Antibody Fv variants against a Flavobacterium RelE/ParE family toxin

The target was a type II toxin-antitoxin system RelE/ParE family toxin from Flavobacterium.

Target sequence: MRKLEFSERSLKEIRNTVDYLKVKWSERISDNFLKELKRNIDLIQINPELFPISEFEGLRKCVVSKQTSVFFIIKNNIVYIVSVFDTRQNPNKIKELKL

Starting Fv, numbered sequentially along each chain: VH: EVQLVESGGGLVQPGGSLRLSCAASGFTFSSHFMNWVRQAPGKGLEWVGEIESKNLSYTTHYAESVKGRFTISRDDSKNSLYLQMNSLKTEDTAVYYCARLSSKFYGTENDNDRKSPWGQGTTVTVSS VL: DIVMTQTPLSLSVTPGQPASISCKSSQSVKLSWLYTGLNWVLQKPGQSPQRLIYEVSNRDSGVPDRFSGSGSGTDFTLKISRVEAEDVGVYYCMQDGSLPTFGQGTKLEIK

Modelled complex:
Amino acid sequence: MRKLEFSERSLKEIRNTVDYLKVKWSERISDNFLKELKRNIDLIQINPELFPISEFEGLRKCVVSKQTSVFFIIKNNIVYIVSVFDTRQNPNKIKELKL
Amino acid sequence: EVQLVESGGGLVQPGGSLRLSCAASGFTFSSHFMNWVRQAPGKGLEWVGEIESKNLSYTTHYAESVKGRFTISRDDSKNSLYLQMNSLKTEDTAVYYCARLSSKFYGTENDNDRKSPWGQGTTVTVSS
Amino acid sequence: DIVMTQTPLSLSVTPGQPASISCKSSQSVKLSWLYTGLNWVLQKPGQSPQRLIYEVSNRDSGVPDRFSGSGSGTDFTLKISRVEAEDVGVYYCMQDGSLPTFGQGTKLEIK
Repeated sequence: MRKLEFSERSLKEIRNTVDYLKVKWSERISDNFLKELKRNIDLIQINPELFPISEFEGLRKCVVSKQTSVFFIIKNNIVYIVSVFDTRQNPNKIKELKL
Repeated sequence: EVQLVESGGGLVQPGGSLRLSCAASGFTFSSHFMNWVRQAPGKGLEWVGEIESKNLSYTTHYAESVKGRFTISRDDSKNSLYLQMNSLKTEDTAVYYCARLSSKFYGTENDNDRKSPWGQGTTVTVSS
Repeated sequence: DIVMTQTPLSLSVTPGQPASISCKSSQSVKLSWLYTGLNWVLQKPGQSPQRLIYEVSNRDSGVPDRFSGSGSGTDFTLKISRVEAEDVGVYYCMQDGSLPTFGQGTKLEIK
């Protein structure tokens, strides 16, 4: 099983989404976001090559939900999470997605 | 070899201004958050602030003690980090370090991107 | 801000004996299953700070295995199984589960 690593960007995005969901929705919605994220990160870690290359050069994409996608790369024995994008907090940030 | 080198420290009067610089080498500077940390004489480490990477729009955050007076900026083309200090107070007297505090690996093949480097520090003295 | 409280603030140890430093946070430094942002930093006399341990228990490259970190929730511990002369300095816990904050520091001296 490949080593799982997160970029500083992805960790900040996850934190911001959790904080936003708790304030604007509920703790239950925030907890569900984290639960679904974990389930999909685990799937990526087990078999990352099943996930398609995205429109963003070099990045594979895992669709977690209608609002949430994970963008990552495979580097040797590392699965590197580049971004966890959630449209509820800032839809314009997707344009800055790159390696 | 990963290296951070601070400069620009000196003696300044209360109410004055000073600009610190930090030159970075040996890692992918543009991909990392950068931090300023200070240490008053005989005291512990105090986080001053951070600046995020370009892909997070260079967003800055500051300790409450310096908010509104200090401004962090960076120039990725020069691998440089800056701290503009205005309205200086005697309690701002410290050694100022630039540092990469996060342990999280960021998207490159360079093992140096996993390190947590600190510079040697530059001394700021605010005194009449 | 998350307040980090270290105990003891000063520690005098005979070479070869163990040392233990406690760090308590005012609130959780954990982001669910994702990470626990608790780190240990050493500043040796006359030197810049250097990280020893990240995410509770992971030693940085080059850090001797006599250093170990543990803890959960808000309570964390750094242990040195056998203190050596080169271990003198000030040890800080630092959290990065939110905007970074440092403990007050624990000065380790050789008795």

All structures and outcomes were computed, and none was measured in an experiment.

In the first trial, light-chain Trp33 to Phe was predicted to make a poorer binder than the starting design. The CDR-L1 tryptophan lay against target Phe6, Leu37, Lys38 and Ile41 and hydrogen-bonded to the backbone of target Leu34. The variant could not be placed reliably, but phenylalanine is smaller and lacks the indole NH, so it probably could not do both jobs.

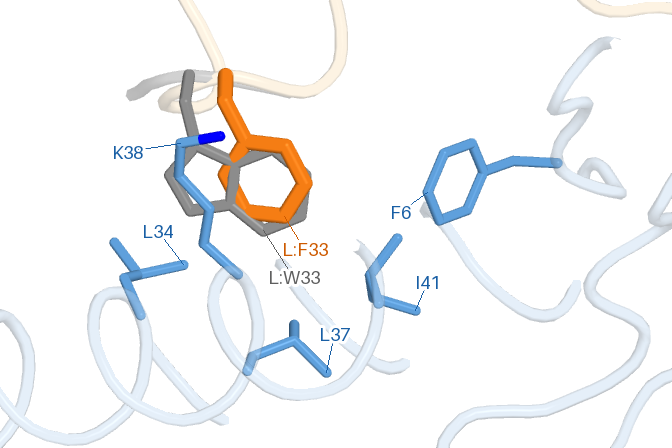
Light-chain Trp33 to Phe, with the old side chain gray, the new one orange, and target Phe6, Leu34, Leu37, Lys38 and Ile41 blue. These views use one predicted model apiece and draw its polar contacts as dashes; the description keeps to bonds found in a majority of the models.

The second trial changed heavy-chain Phe33 to Lys, and predicted binding was impaired. In CDR-H1, the phenylalanine rested on target Glu8 and hydrogen-bonded to it through its own backbone. No trustworthy pose emerged for the variant. Lysine might have paired with the glutamate, but its charge may have been unwelcome near target Lys12.

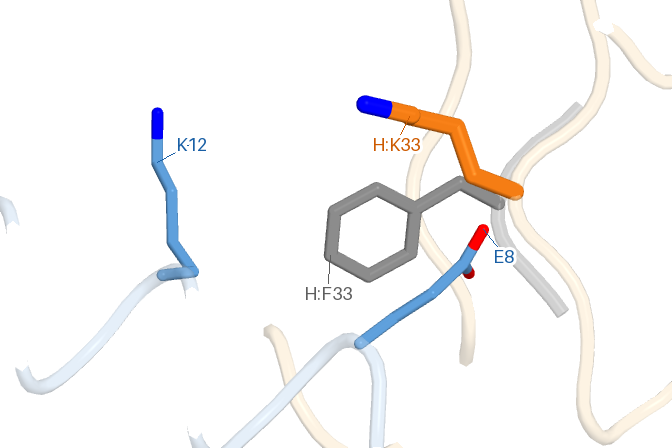
Heavy-chain Phe33 to Lys, with target Glu8 and Lys12.

The form carrying heavy-chain His32 to Trp and Gly107 to Ala was predicted to grip the target less tightly. His32 in CDR-H1 had only grazed target Glu8, as Gly107 in CDR-H3 had target Tyr80. Both mutations added bulk, but the variant's placement was uncertain and the contacts did not explain the loss.

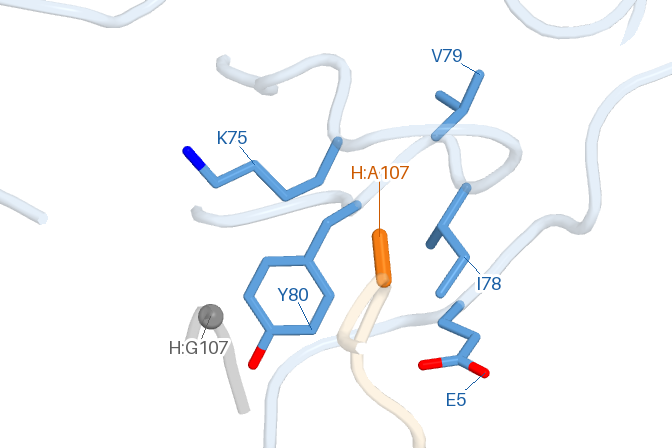
Heavy-chain Gly107 to Ala, laid onto the earlier design's pose, with target Glu5, Lys75, Ile78, Val79 and Tyr80.

The predicted affinity conferred by light-chain Leu34 to Ile far exceeded that of the running best, until then the starting design. The CDR-L1 leucine had touched target Phe6, Leu11 and Ile14, whereas isoleucine kept Phe6 and Ile14. Heavy-chain Ser57 also lost its hydrogen bond to target Glu96. A beta-branched side chain may have suited this hydrophobic patch, although the contacts did not account for so large a gain. The mutation was carried forward.

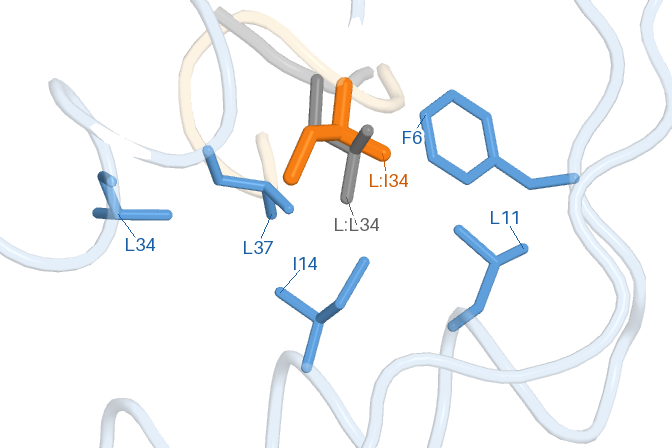
Light-chain Leu34 to Ile, with target Phe6, Leu11, Ile14, Leu34 and Leu37.

The light-chain Gly97 to Leu variant roughly paralleled the running best in computed binding. This CDR-L3 position kept its backbone hydrogen bond to target Arg15, and leucine added packing against the same residue. Heavy-chain Tyr106 gained a hydrogen bond to the backbone of target Leu99. The extra contacts brought no clear benefit, and glycine stayed.

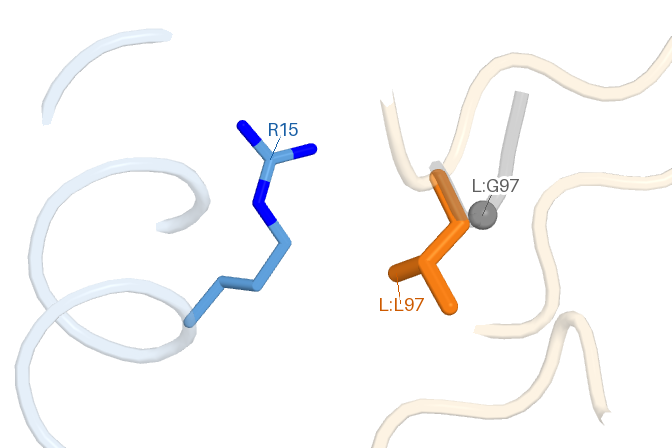
Light-chain Gly97 to Leu, with target Arg15.

Against the running best, heavy-chain Gly107 to Ala with light-chain Leu31 to His was predicted to leave a much poorer binder. The glycine had brushed target Lys75, Tyr80 and Leu99, while the CDR-L1 leucine sat against Ile14 and Arg15 on a target helix. The variant had no dependable pose. Polar histidine may have fitted that surface badly, but the alanine had also appeared in an earlier losing pair, so neither could be blamed alone.

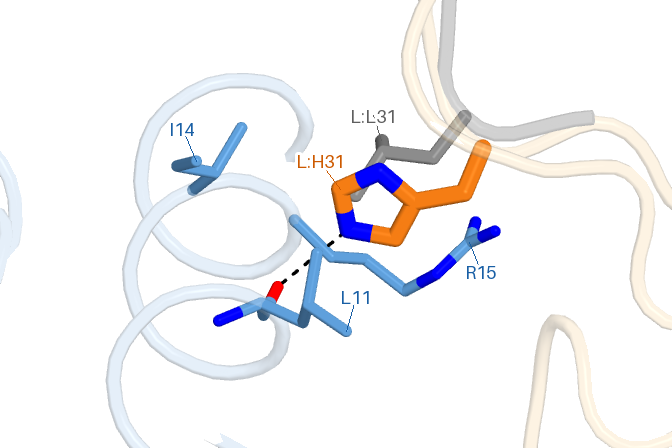
Light-chain Leu31 to His, with target Leu11, Ile14 and Arg15.

The seventh trial changed heavy-chain Phe33 to Met, with essentially no net effect on predicted binding. Like phenylalanine in the running best, methionine lay against target Glu8 and Lys12 and made the backbone hydrogen bond to Glu8, although heavy-chain Ser102 lost its packing there. This suggested that an uncharged, hydrophobic side chain sufficed without a ring. Phenylalanine was retained.

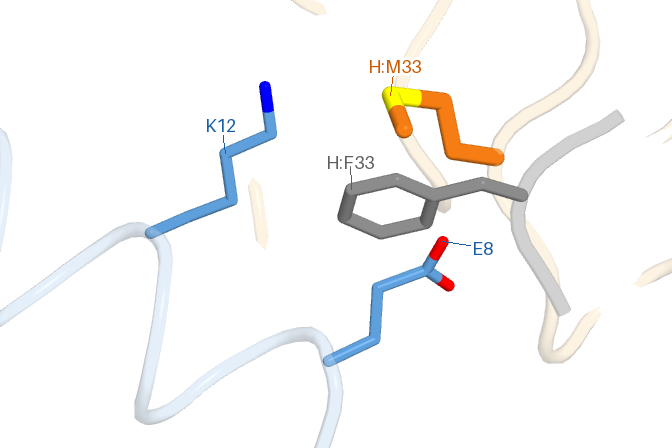
Heavy-chain Phe33 to Met, with target Glu8 and Lys12.

The form with heavy-chain Ser102 to Asp and light-chain Ser32 to Asp was modelled as gripping the target far less tightly. The first serine, in CDR-H3, had contacted target Glu8, and the second, in CDR-L1, target Leu34. The new complex could not be modelled with confidence. A carboxylate beside a glutamate and another against a leucine could each have been costly, but the trial did not separate them.

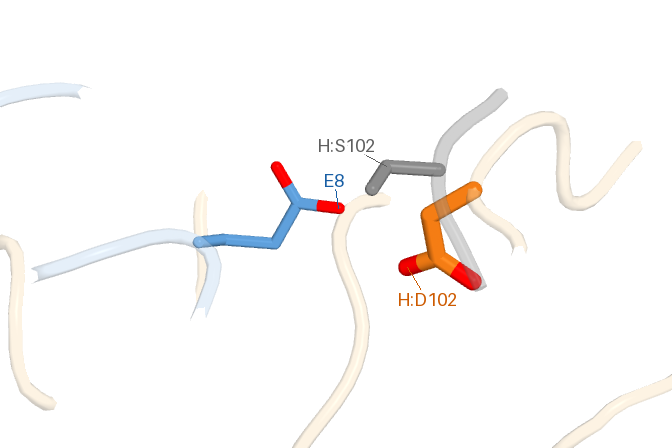
Heavy-chain Ser102 to Asp, with target Glu8.

The affinity expected from heavy-chain Phe105 to Trp about equalled that of the running best. The CDR-H3 phenylalanine leaned on Glu5 in a target strand and made a backbone hydrogen bond to target Tyr80. Tryptophan gave up both and packed against Tyr80 instead. The exchange appeared even and was not kept.

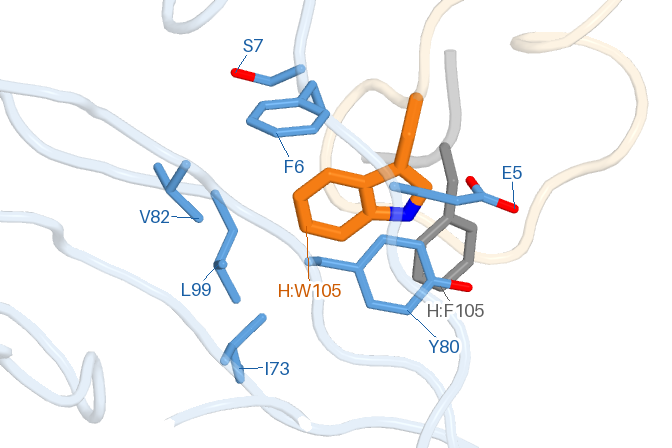
Heavy-chain Phe105 to Trp, with target residues including Glu5, Ile73, Tyr80 and Val82.

The heavy-chain Asn55 to Ser variant outperformed the running best in predicted binding. Asparagine in CDR-H2 had hardly reached target Arg9, whereas serine settled against it, perhaps because a shorter side chain let the loop approach. Elsewhere, heavy-chain Tyr106 gained contact with target Lys98, and heavy-chain Glu109 lost a hydrogen bond to target Asn76. This variant became the running best.

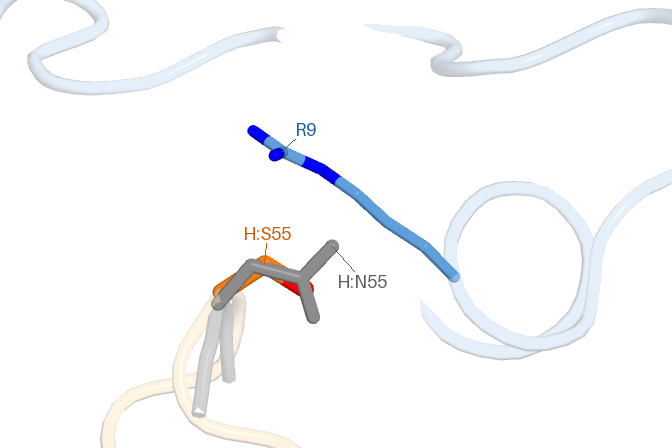
Heavy-chain Asn55 to Ser, with target Arg9.

Against the running best, heavy-chain Tyr106 to Pro with Gly107 to Phe was predicted to give a better binder. Tyrosine had contacted target Val82, Lys98 and Leu99, with hydrogen bonds to Tyr80 and the Lys98 backbone, while proline only skimmed Tyr80. Phenylalanine kept glycine's backbone hydrogen bond to target Tyr80 and added a ring among Ile73, Lys75, Tyr80 and Leu99. Heavy-chain Phe105 lost its packing against Tyr80. The new ring may have covered this largely nonpolar patch while proline stiffened the loop, but neither was tested alone. Both mutations were carried forward.

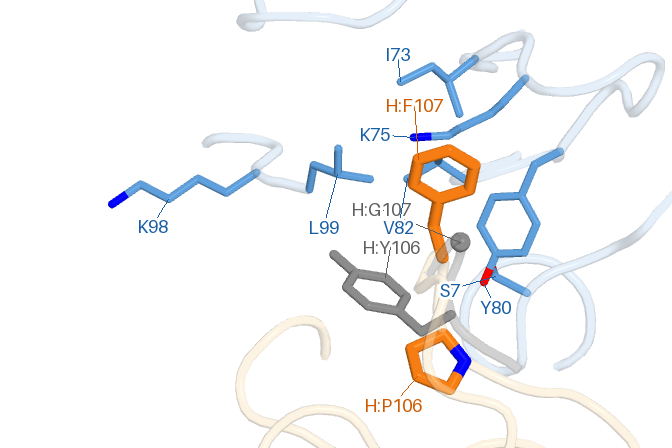
Heavy-chain Tyr106 to Pro and Gly107 to Phe, with target residues including Ile73, Lys75, Tyr80, Val82, Lys98 and Leu99.

The twelfth trial changed heavy-chain Phe107 to Ser and light-chain Tyr35 to Trp, and computed binding suffered. Serine preserved the backbone hydrogen bond to target Tyr80 but lost the ring's packing with Ile73, Lys75, Tyr80 and Leu99. In CDR-L1, tryptophan met target Leu11 as tyrosine had. The missing phenyl ring was the likelier cause, though the tryptophan could have contributed.

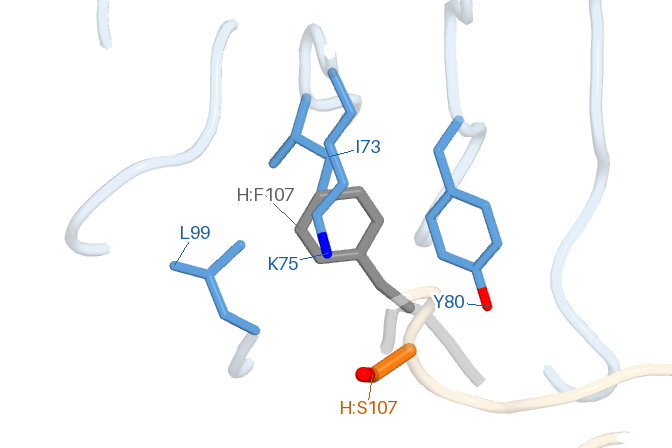
Heavy-chain Phe107 to Ser, with target Ile73, Lys75, Tyr80 and Leu99.

The form combining heavy-chain Phe33 to Arg and light-chain Leu31 to Thr was predicted to hold the target much less tightly. Phenylalanine had lain against target Glu8 and Lys12, and leucine against target Leu11, Ile14 and Arg15. No reliable placement was found for the variant. Arginine repeated the positive charge tried earlier with lysine, and threonine offered less hydrophobic surface, so either or both may have mattered.

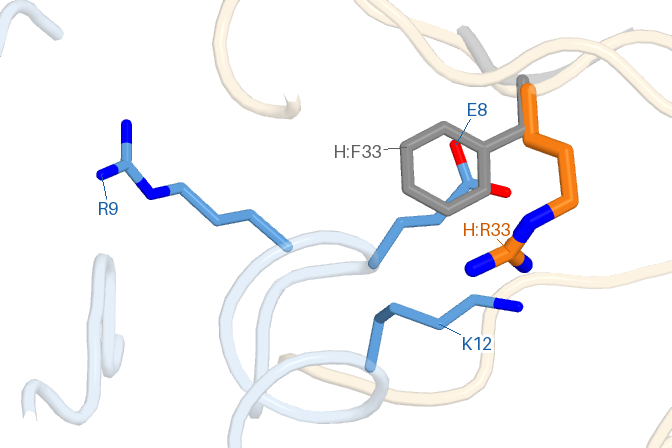
Heavy-chain Phe33 to Arg, laid onto the earlier design's pose, with target Glu8, Arg9 and Lys12.

The modelled affinity conferred by light-chain Leu31 to Gln trailed that of the running best. Glutamine still touched target Leu11 and Arg15, and added hydrogen bonds to Arg15 and the Leu11 backbone. However, it lost target Ile14, and light-chain Trp33 lost its hydrogen bond to the backbone of target Leu34. The new polar contacts apparently did not repay those losses.

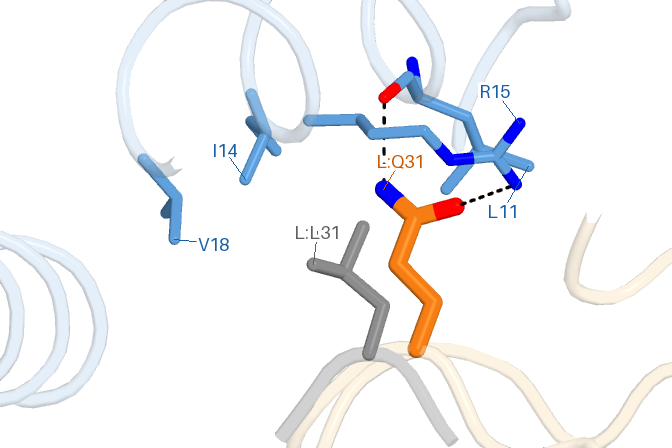
Light-chain Leu31 to Gln, with target Leu11, Ile14, Arg15 and Val18.

The heavy-chain Lys104 to Gly variant about matched the running best in predicted binding. The CDR-H3 lysine ran along target Glu8 and Leu11, whereas glycine made only glancing contact with these and with target Phe6 and Ser7. The side chain seemed to contribute little overall, but lysine stayed.

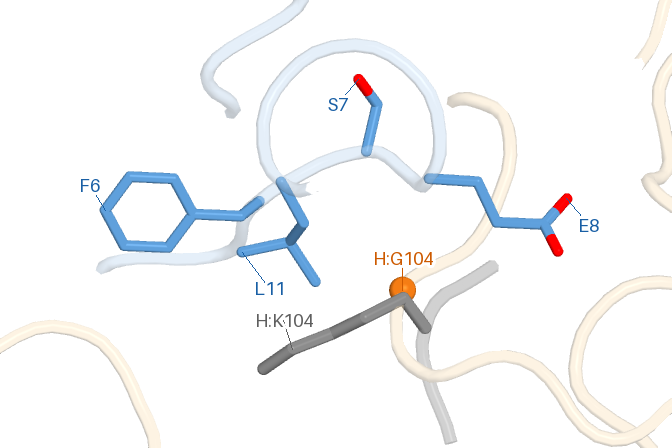
Heavy-chain Lys104 to Gly, with target Phe6, Ser7, Glu8 and Leu11.

Against the running best, heavy-chain Leu56 to Trp with light-chain Leu31 to Phe was predicted to leave a poorer binder. Both rings kept the leucines' target partners: Arg9 and Lys12 for the CDR-H2 tryptophan, and Leu11, Ile14 and Arg15 for the phenylalanine. However, heavy-chain Phe33 lost its backbone hydrogen bond to target Glu8, and target Lys12 lost its salt bridge with heavy-chain Glu50 and its packing with heavy-chain Glu52. Extra bulk at either site may have shifted the interface.

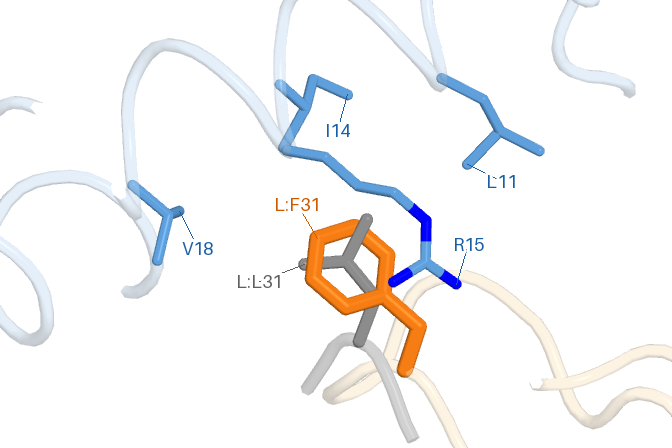
Light-chain Leu31 to Phe, with target Leu11, Ile14, Arg15 and Val18.

The best design overall carried light-chain Leu34 to Ile and heavy-chain Asn55 to Ser, Tyr106 to Pro and Gly107 to Phe. It was predicted to bind far better than the start, with a confidently modelled interface.

Final Fv: VH: EVQLVESGGGLVQPGGSLRLSCAASGFTFSSHFMNWVRQAPGKGLEWVGEIESKSLSYTTHYAESVKGRFTISRDDSKNSLYLQMNSLKTEDTAVYYCARLSSKFPFTENDNDRKSPWGQGTTVTVSS VL: DIVMTQTPLSLSVTPGQPASISCKSSQSVKLSWIYTGLNWVLQKPGQSPQRLIYEVSNRDSGVPDRFSGSGSGTDFTLKISRVEAEDVGVYYCMQDGSLPTFGQGTKLEIK

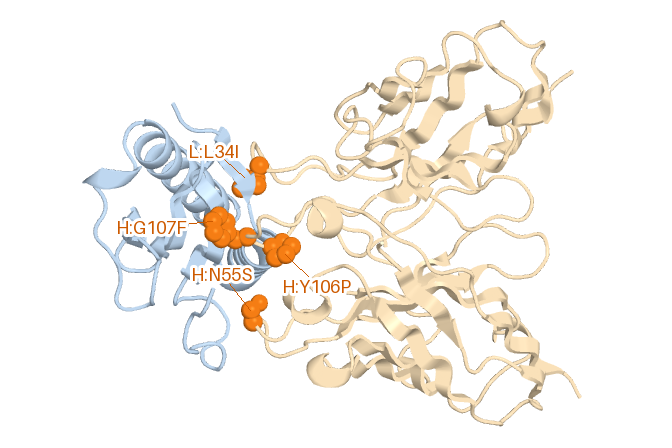
The whole final complex, with the target pale blue, the binder pale orange and the side chains that differ from the start as orange spheres.

The predictions favored a hydrophobic CDR-L1 against target Phe6 and the neighboring helices. On the light chain, that meant tryptophan at 33 for its size and hydrogen-bond donor, isoleucine at 34, and leucine at 31. On the heavy chain, they favored Pro106 together with Phe107 by target Ile73 and Tyr80, a small serine at 55 beside target Arg9, and phenylalanine or methionine at 33. Heavy-chain Glu50 and Glu52 formed salt bridges with target Lys12, as heavy-chain Glu109 did with target Lys75, although these positions were never varied.

The predictions disfavored a smaller ring at light-chain 33, a polar residue at light-chain 31 and a positive charge at heavy-chain 33. On the evidence of paired mutations only, they also disfavored aspartates facing target Glu8 and Leu34, and aromatic bulk at heavy-chain 56 and light-chain 31. Added contacts alone did not ensure better predicted binding, particularly when existing ones were disturbed.